Student: The starting design is a nanobody against an actinomycete glutaredoxin. How does it sit?

Target: MHEVTVMTREGCHACADAISDVRRICAELGVSWSEQDVDADPELRAEYGDRIPVFLIDGVEHGYWKIEEDRFRRALAR

Starting design: QVQLVQSGGGLVQAGGSLRLSCAASVRLSDLLYMGWYRQAPGKQRELVADIDYNGDINYADSGKGRFTISRDNAKNTVYLQMNRLKPEDTAVYYCHARGKFSIRDRAWGQGTQVTVSS

A model of the two together, with the target as the first chain:
């Protein structure tokens, strides 16, 4: 079973819709997901901080900014 | 800082019903999602149900068809109606909320025991 991480930060107004989509799809598919504050770790901030939100599947970057639902579901079905 | 106050819970016979309430210190429209988790002895905390700011509802399989989540925006309160309760529903139930704009704006209620006797 896959694990999804959403890279986000405090005050990210653009993140709400993306997190809502991840929450809905992961619950439907029985997939664990979590959020990670990029500002808690300098390496995360350097890697992801200019593209928030970023979506990782099993630690590997899948996409950023908005969830493309069909692509996301196909990635989680593998 | 979001604060959550739970009410409801208690002891009930199998087949019975309980309604849990969770009042938030902020408008529900300021929350990304709000709902319930539960933790039975020796088990990990698991999602039961939640509802997001768009009104999209998630139900865990364990309570699907028996549990209903709803909200009253005027009272900043979310409800979990639990029907046809089973002994395996015995757990501490925790209200949980995530603020709309901050990963750090998360809250848990104090927890309430639900005990279903056979």
């Amino acid at each position: 079973m896959h694990e999804v991480t959403v890279m986000t930060r405090e005050g990210c107004h653009a993140c709400a819709d993306a997190i809502s989509d991840v929450r809905r799809i992961c619950a439907e598919l029985g997939v664990s997901w979590s959020e990670q504050d990029v500002d808690a770790d300098p390496e995360l901030r350097a890697e992801y901080g200019d593209r928030i939100p970023v979506f990782l599947i099993d630690g590997v970057e899948h996409g950023y900014w908005k969830i493309e639902e069909d692509r996301f579901r196909r990635a989680l079905a593998r | 800082q979001v604060q959550l106050v739970q009410s409801g819970g208690g002891l009930v016979q199998a087949g019975g019903s309980l309604r849990l309430s969770c009042a938030a210190s902020v408008r529900l429209s300021d929350l990304l999602y709000m709902g319930w988790y539960r933790q039975a002895p020796g088990k990990q905390r698991e999602l039961v149900a939640d509802i997001d700011y768009n009104g999209d509802i998630n139900y865990a399989d364990s309570g699907k068809g028996r549990f209903t989540i709803s909200r009253d925006n005027a009272k900043n309160t979310v409800y979990l109606q639990m029907n046809r309760l089973k002994p395996e529903d015995t757990a501490v139930y925790y209200c949980h909320a995530r603020g709309k704009f901050s990963i750090r704006d998360r809250a848990w209620g104090q927890g309430t025991q639900v005990t279903v006797s056979s």

Tutor: Structures and outcomes here are all computed from models, not measured. Numbering runs sequentially along each chain, without an antibody scheme. In CDR1, Leu32 rests on the target's Ala16 and Ile19, and Tyr33 on its Arg23 and Trp33. CDR2 faces the target helix, where Asp50 and Asp52 form salt bridges with Arg23. CDR3 spans the target's loop around Gly11 and its strand carrying Glu35 and Asp37.

Student: How does Asn54Gln alter predicted recognition of the target?

Tutor: It is essentially unchanged, so the start remains the working design. This CDR2 side chain grazes the target's Ser20, and the longer amide merely brushes Asp17 too. The binder's Asp56 gains a salt bridge with target Arg23, without evident benefit.

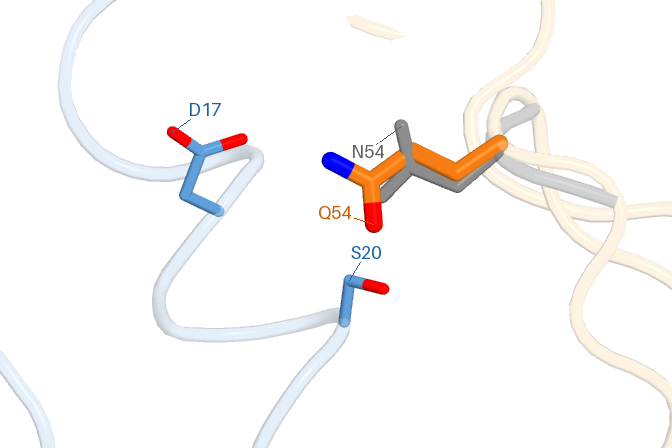
Asn54Gln near target Asp17 and Ser20, with the old side chain gray, the new one orange and target residues blue. Dashes in these pictures mark polar contacts in a single prediction; the text goes by what most predictions agree on, which may be fewer bonds.

Student: Does predicted binding rise after Asn58Tyr/Arg106His?

Tutor: No, it falls steeply. Asn58 in CDR2 lies against the target's Ala27, and Arg106 in CDR3 pairs with its Glu35. The mutant has no reliable pose; either tyrosine's bulk or the loss of positive charge could be responsible.

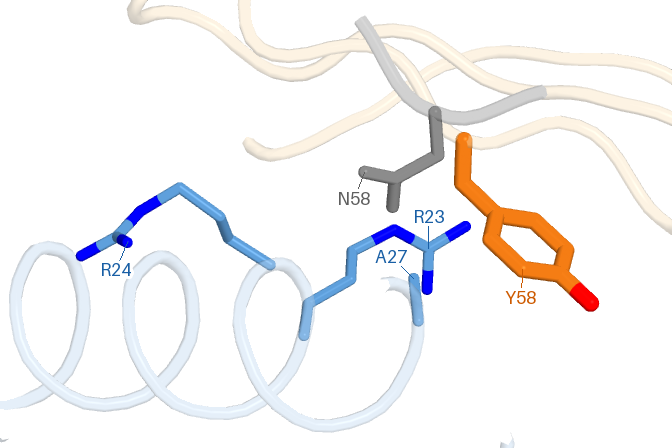
Asn58Tyr beside target Arg23, Arg24 and Ala27.

Student: What's the expected outcome of Ile103Glu/Arg106Asn?

Tutor: A large reduction. Ile103 in CDR3 nestles against the target's Thr8, Glu35, Gln36 and Asp37. Adding an acid there while removing Glu35's partner at 106 plausibly causes repulsion, though the mutant cannot be placed with confidence.

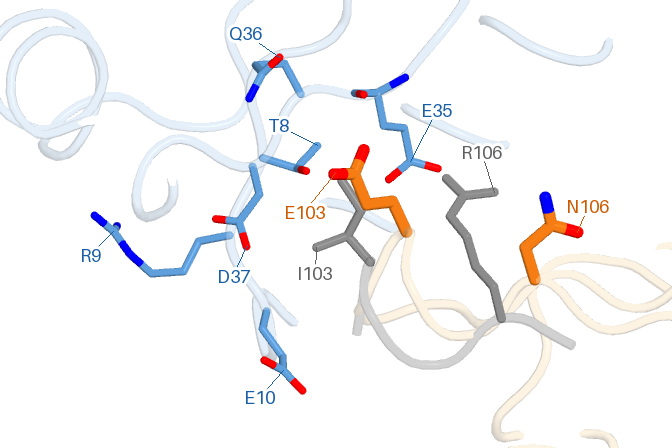
Ile103Glu/Arg106Asn among target Thr8, Glu10, Glu35 and Asp37.

Student: Does Asp56Lys/Arg98Tyr tighten or loosen the modelled complex?

Tutor: It loosens it greatly, leaving no dependable pose. Asp56 hydrogen-bonds to the target's Arg23 through a backbone contact, and Arg98 in CDR3 bridges to its Glu35. Lysine brings like charges together and tyrosine forfeits an ion pair, so both are suspects.

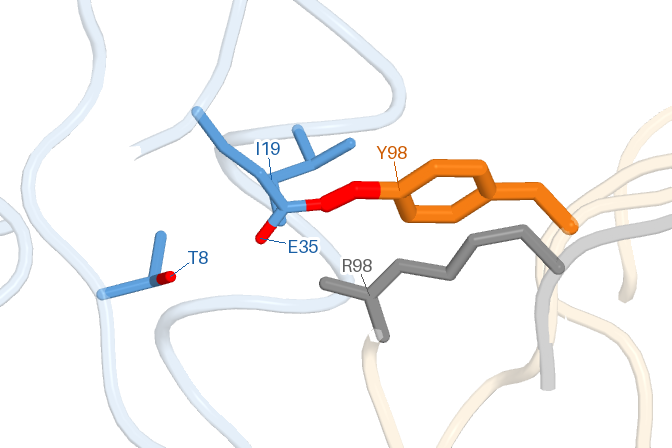
Arg98Tyr with target Thr8, Ile19 and Glu35.

Student: Is Leu32Phe/Tyr53Arg predicted to be stronger, weaker or no different?

Tutor: Much weaker. Leu32 fits against the target's Ala16 and Ile19, while Tyr53 in CDR2 touches Ala16 and hydrogen-bonds to Asp17. Phenylalanine may crowd the helix, but no convincing pose emerges to separate the two effects.

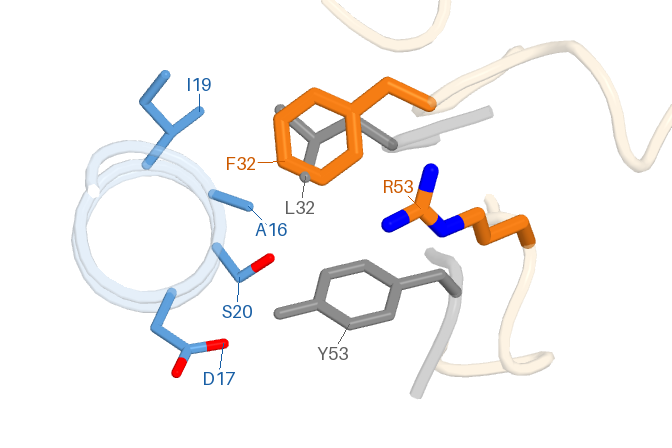
Leu32Phe/Tyr53Arg facing target Ala16, Asp17, Ile19 and Ser20.

Student: Would you keep Arg106Lys or drop it?

Tutor: Keep it; predicted binding improves, and it becomes the working design. Lysine preserves the salt bridge to the target's Glu35. Nearby, the binder's Ser102 gains a hydrogen bond to target Glu10, and Arg104 trades its salt bridge with Glu10 for a backbone hydrogen bond. The smaller cation may let CDR3 settle better.

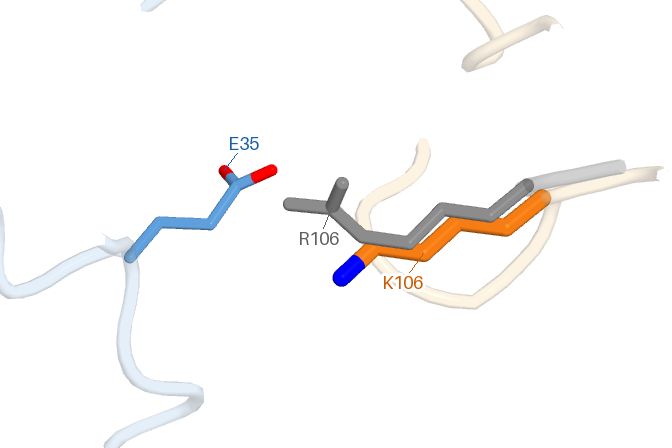
Arg106Lys beside target Glu35.

Student: How does Phe101His/Ile103Tyr affect modelled recognition?

Tutor: It worsens sharply, and the pose becomes uncertain. Phe101 in CDR3 bonds backbone to backbone with the target's Gly11 and covers its His13 and Ala16. Histidine offers less nonpolar surface, while tyrosine may overfill Ile103's place against the strand.

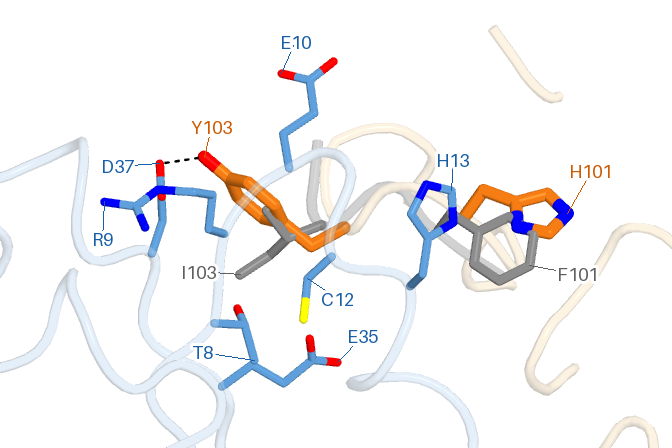
Phe101His/Ile103Tyr near target Glu10, His13, Glu35 and Asp37.

Student: Is binding expected to rise with Leu32Tyr/Arg104Thr?

Tutor: No, it drops heavily, with no trustworthy pose. Threonine cannot reproduce Arg104's salt bridge to the target's Asp37. A ring again replaces the leucine against target Ala16 and Ile19, hinting at limited room, though neither aromatic is tested alone.

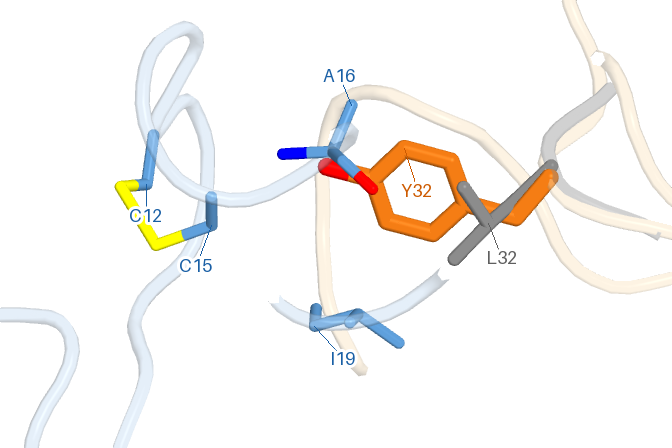
Leu32Tyr, laid onto the earlier design's pose, with target Cys12, Cys15, Ala16 and Ile19.

Student: What's the predicted outcome of Asn54Met/Arg104Lys?

Tutor: A reduction. Asn54 hydrogen-bonds to the target's Ser20 in the working design, whereas methionine finds no lasting contact. Lys104 pairs with target Glu10 instead of Asp37, and the hydrogen bonds from positions 102 and 104 to Glu10 disappear. Charge alone may not substitute for arginine's reach.

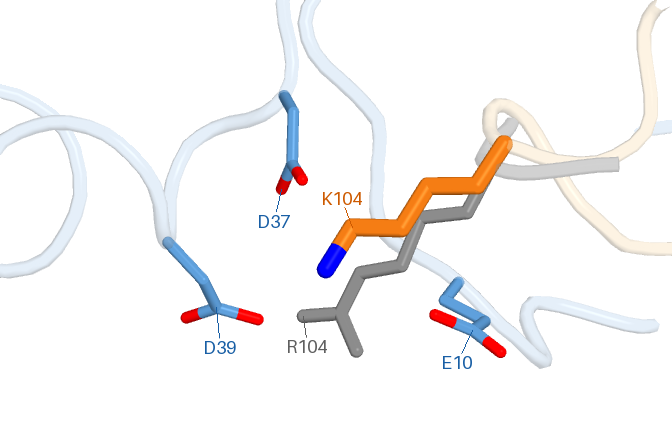
Arg104Lys near target Glu10, Asp37 and Asp39.

Student: In the model, does Tyr53Arg/Ser102Thr tighten or loosen the complex?

Tutor: It loosens it. Arg53 forms a salt bridge with the target's Asp17 but gives up tyrosine's packing on Ala16, while Thr102 still bonds to Glu10. The binder also loses contacts from Asp52 to Ser20, Ile103 to Gln36 and Lys106 to Glu35, which apparently outweighs the new ion pair.

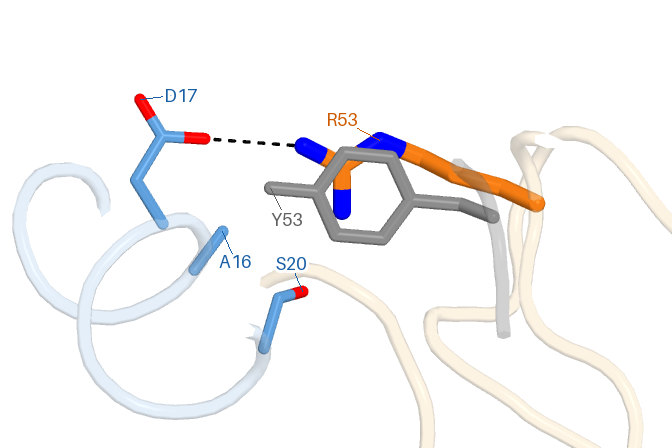
Tyr53Arg with target Ala16, Asp17 and Ser20.

Student: Where does the prediction put Phe101Arg/Ile103Pro: stronger, weaker or unchanged?

Tutor: Far weaker, without a credible pose. Arginine removes the ring lying on the target's His13 and Ala16. Proline restricts the backbone and may bend CDR3 away from the strand that Ile103 covers.

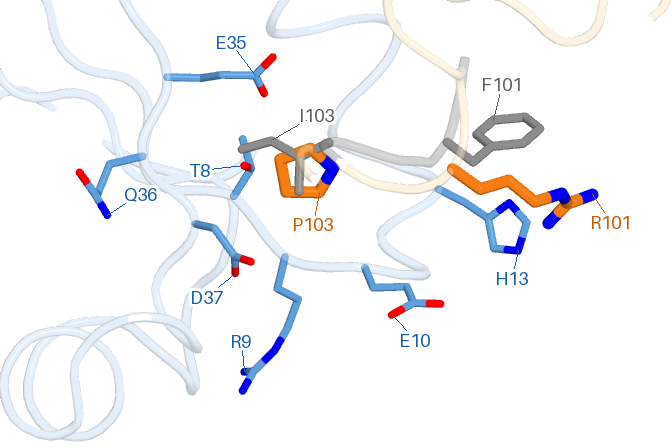
Phe101Arg/Ile103Pro near target Thr8, His13, Glu35 and Asp37.

Student: Would you keep Asn58Tyr by itself?

Tutor: Drop it; predicted binding suffers badly. This replacement is enough to leave the pose unresolved. Asparagine already touches the target's Ala27, so a large ring probably has too little room.

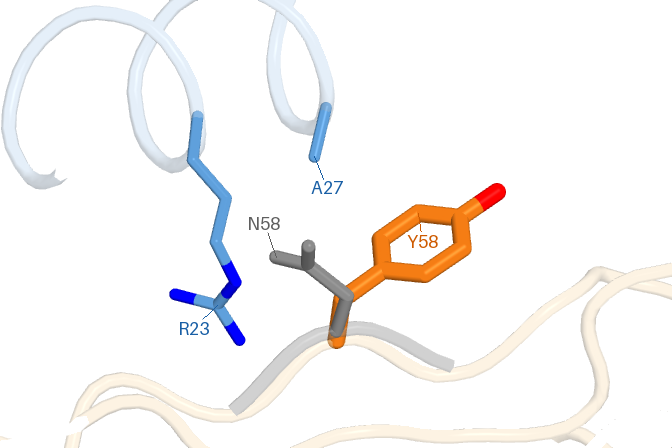
Asn58Tyr, laid onto the earlier design's pose, beside target Arg23 and Ala27.

Student: What does Asp52Arg/Ser102Asn do to predicted recognition?

Tutor: It worsens greatly, and no firm pose remains. Asp52 bonds to the target's Ser20 and pairs with its Arg23, so reversing the charge should be repulsive. Asparagine may also disturb Ser102's hydrogen bond to target Glu10.

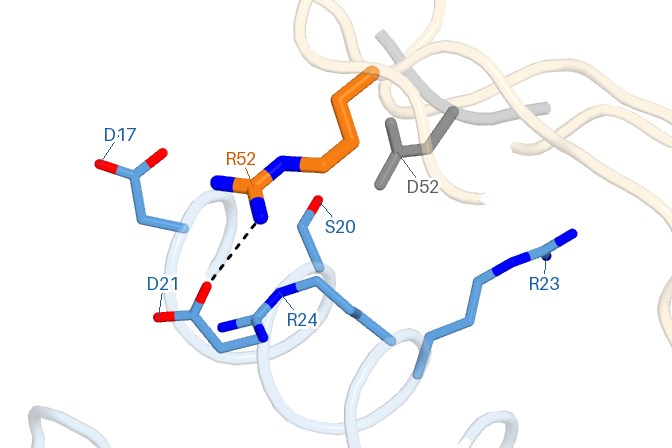
Asp52Arg facing target Asp17, Ser20, Arg23 and Arg24.

Student: Does computed binding rise after Lys100Leu/Phe101Tyr?

Tutor: Yes, and both enter the working design. In CDR3, Leu100 only skims the target's Ala16, which lysine packs against. Tyr101 retains phenylalanine's contacts and adds packing on target Gly11, while Ile103 gains packing and a backbone hydrogen bond with Glu10. Closer seating on that loop may explain the gain, but neither replacement is isolated.

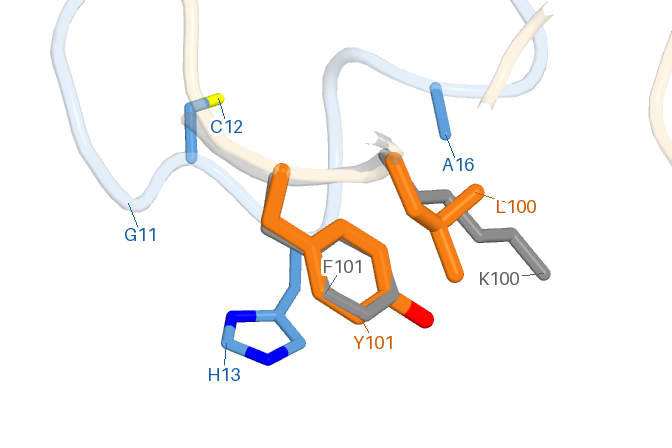
Lys100Leu/Phe101Tyr beside target Gly11, Cys12, His13 and Ala16.

Student: What outcome is expected for Asp56Trp?

Tutor: No meaningful shift, so aspartate stays. Tryptophan keeps contact with the target's Arg24 and reaches Ala27, but the backbone hydrogen bond to Arg23 goes, as does Asp50's packing there. Gains and losses seem to cancel.

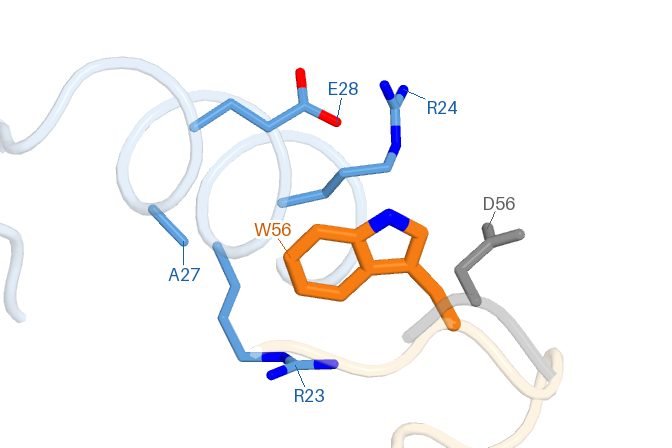
Asp56Trp with target Arg23, Arg24, Ala27 and Glu28.

Student: Is the modelled complex tighter or looser with Asn54Gln/Asn58Ser?

Tutor: Tighter, and both are carried forward. Ser58 leaves the target's Ala27 and hydrogen-bonds to Arg23, while Asp56 swaps its backbone bond to Arg23 for a salt bridge. Gln54 only brushes target Asp17. Since it makes little difference alone in the starting design, the small serine is the likelier contributor.

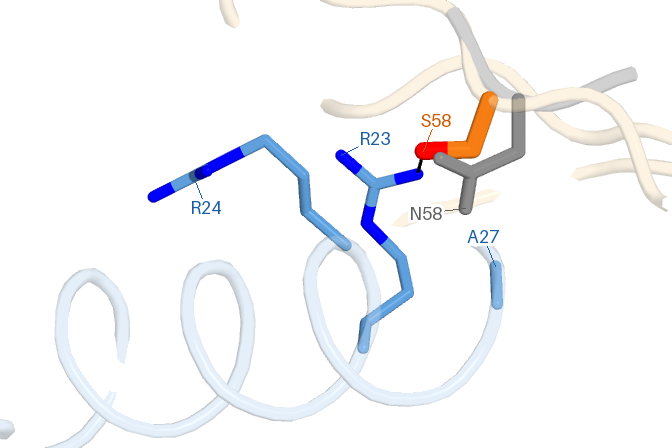
Asn58Ser beside target Arg23, Arg24 and Ala27.

Student: Does the model class Ile103Met as stronger, weaker or unchanged?

Tutor: Weaker, so isoleucine stays. Methionine keeps the strand contacts and the backbone bond to the target's Glu10, but packs on Thr8 instead of Glu10. The binder's Asp56 also loses its salt bridge to target Arg23. A branched, less flexible side chain may hold the loop better.

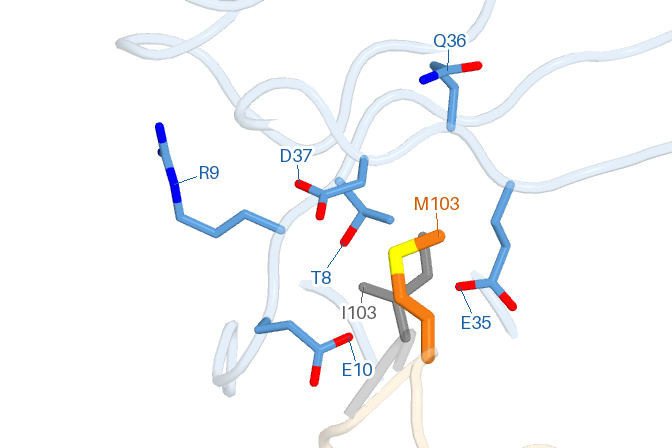
Ile103Met among target Thr8, Glu10, Glu35, Gln36 and Asp37.

Student: Which design is best overall?

Tutor: Asn54Gln/Asn58Ser/Lys100Leu/Phe101Tyr/Arg106Lys, predicted to bind far better than the start, with a confidently modelled interface.

Final design: QVQLVQSGGGLVQAGGSLRLSCAASVRLSDLLYMGWYRQAPGKQRELVADIDYQGDISYADSGKGRFTISRDNAKNTVYLQMNRLKPEDTAVYYCHARGLYSIRDKAWGQGTQVTVSS

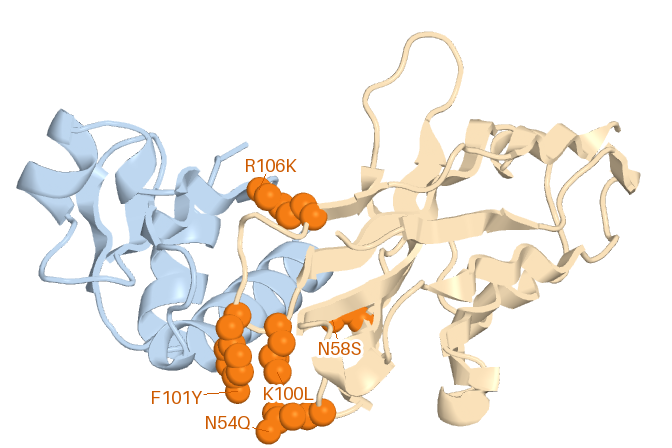
The final complex, with the target pale blue, the binder pale orange and side chains that differ from the start as orange spheres.

Student: So what does this target want from a binder?

Tutor: The predictions favor acids and a small hydroxyl around the target's Arg23, supplied by Asp50, Asp52 and Ser58; position 56 is more tolerant. Along the helix, they favor Leu32 against target Ala16 and Ile19, Tyr33 against Arg23 and Trp33, and Tyr53 bonding to Asp17.

In CDR3, they favor an aromatic at 101 over the target's His13 and Ala16, serine at 102 bonding to Glu10, and isoleucine at 103 against the strand. Arg98 and Arg104 complement the target's Glu35 and Asp37. Lysine is preferred at 106, although its salt bridge is not evident in the final model.

They argue against tyrosine at 58 and methionine at 103. With less certainty, because the replacements come in pairs, they also disfavor rings at 32, positive charge facing the target's Arg23, and removing CDR3's positive charges opposite its acidic strand.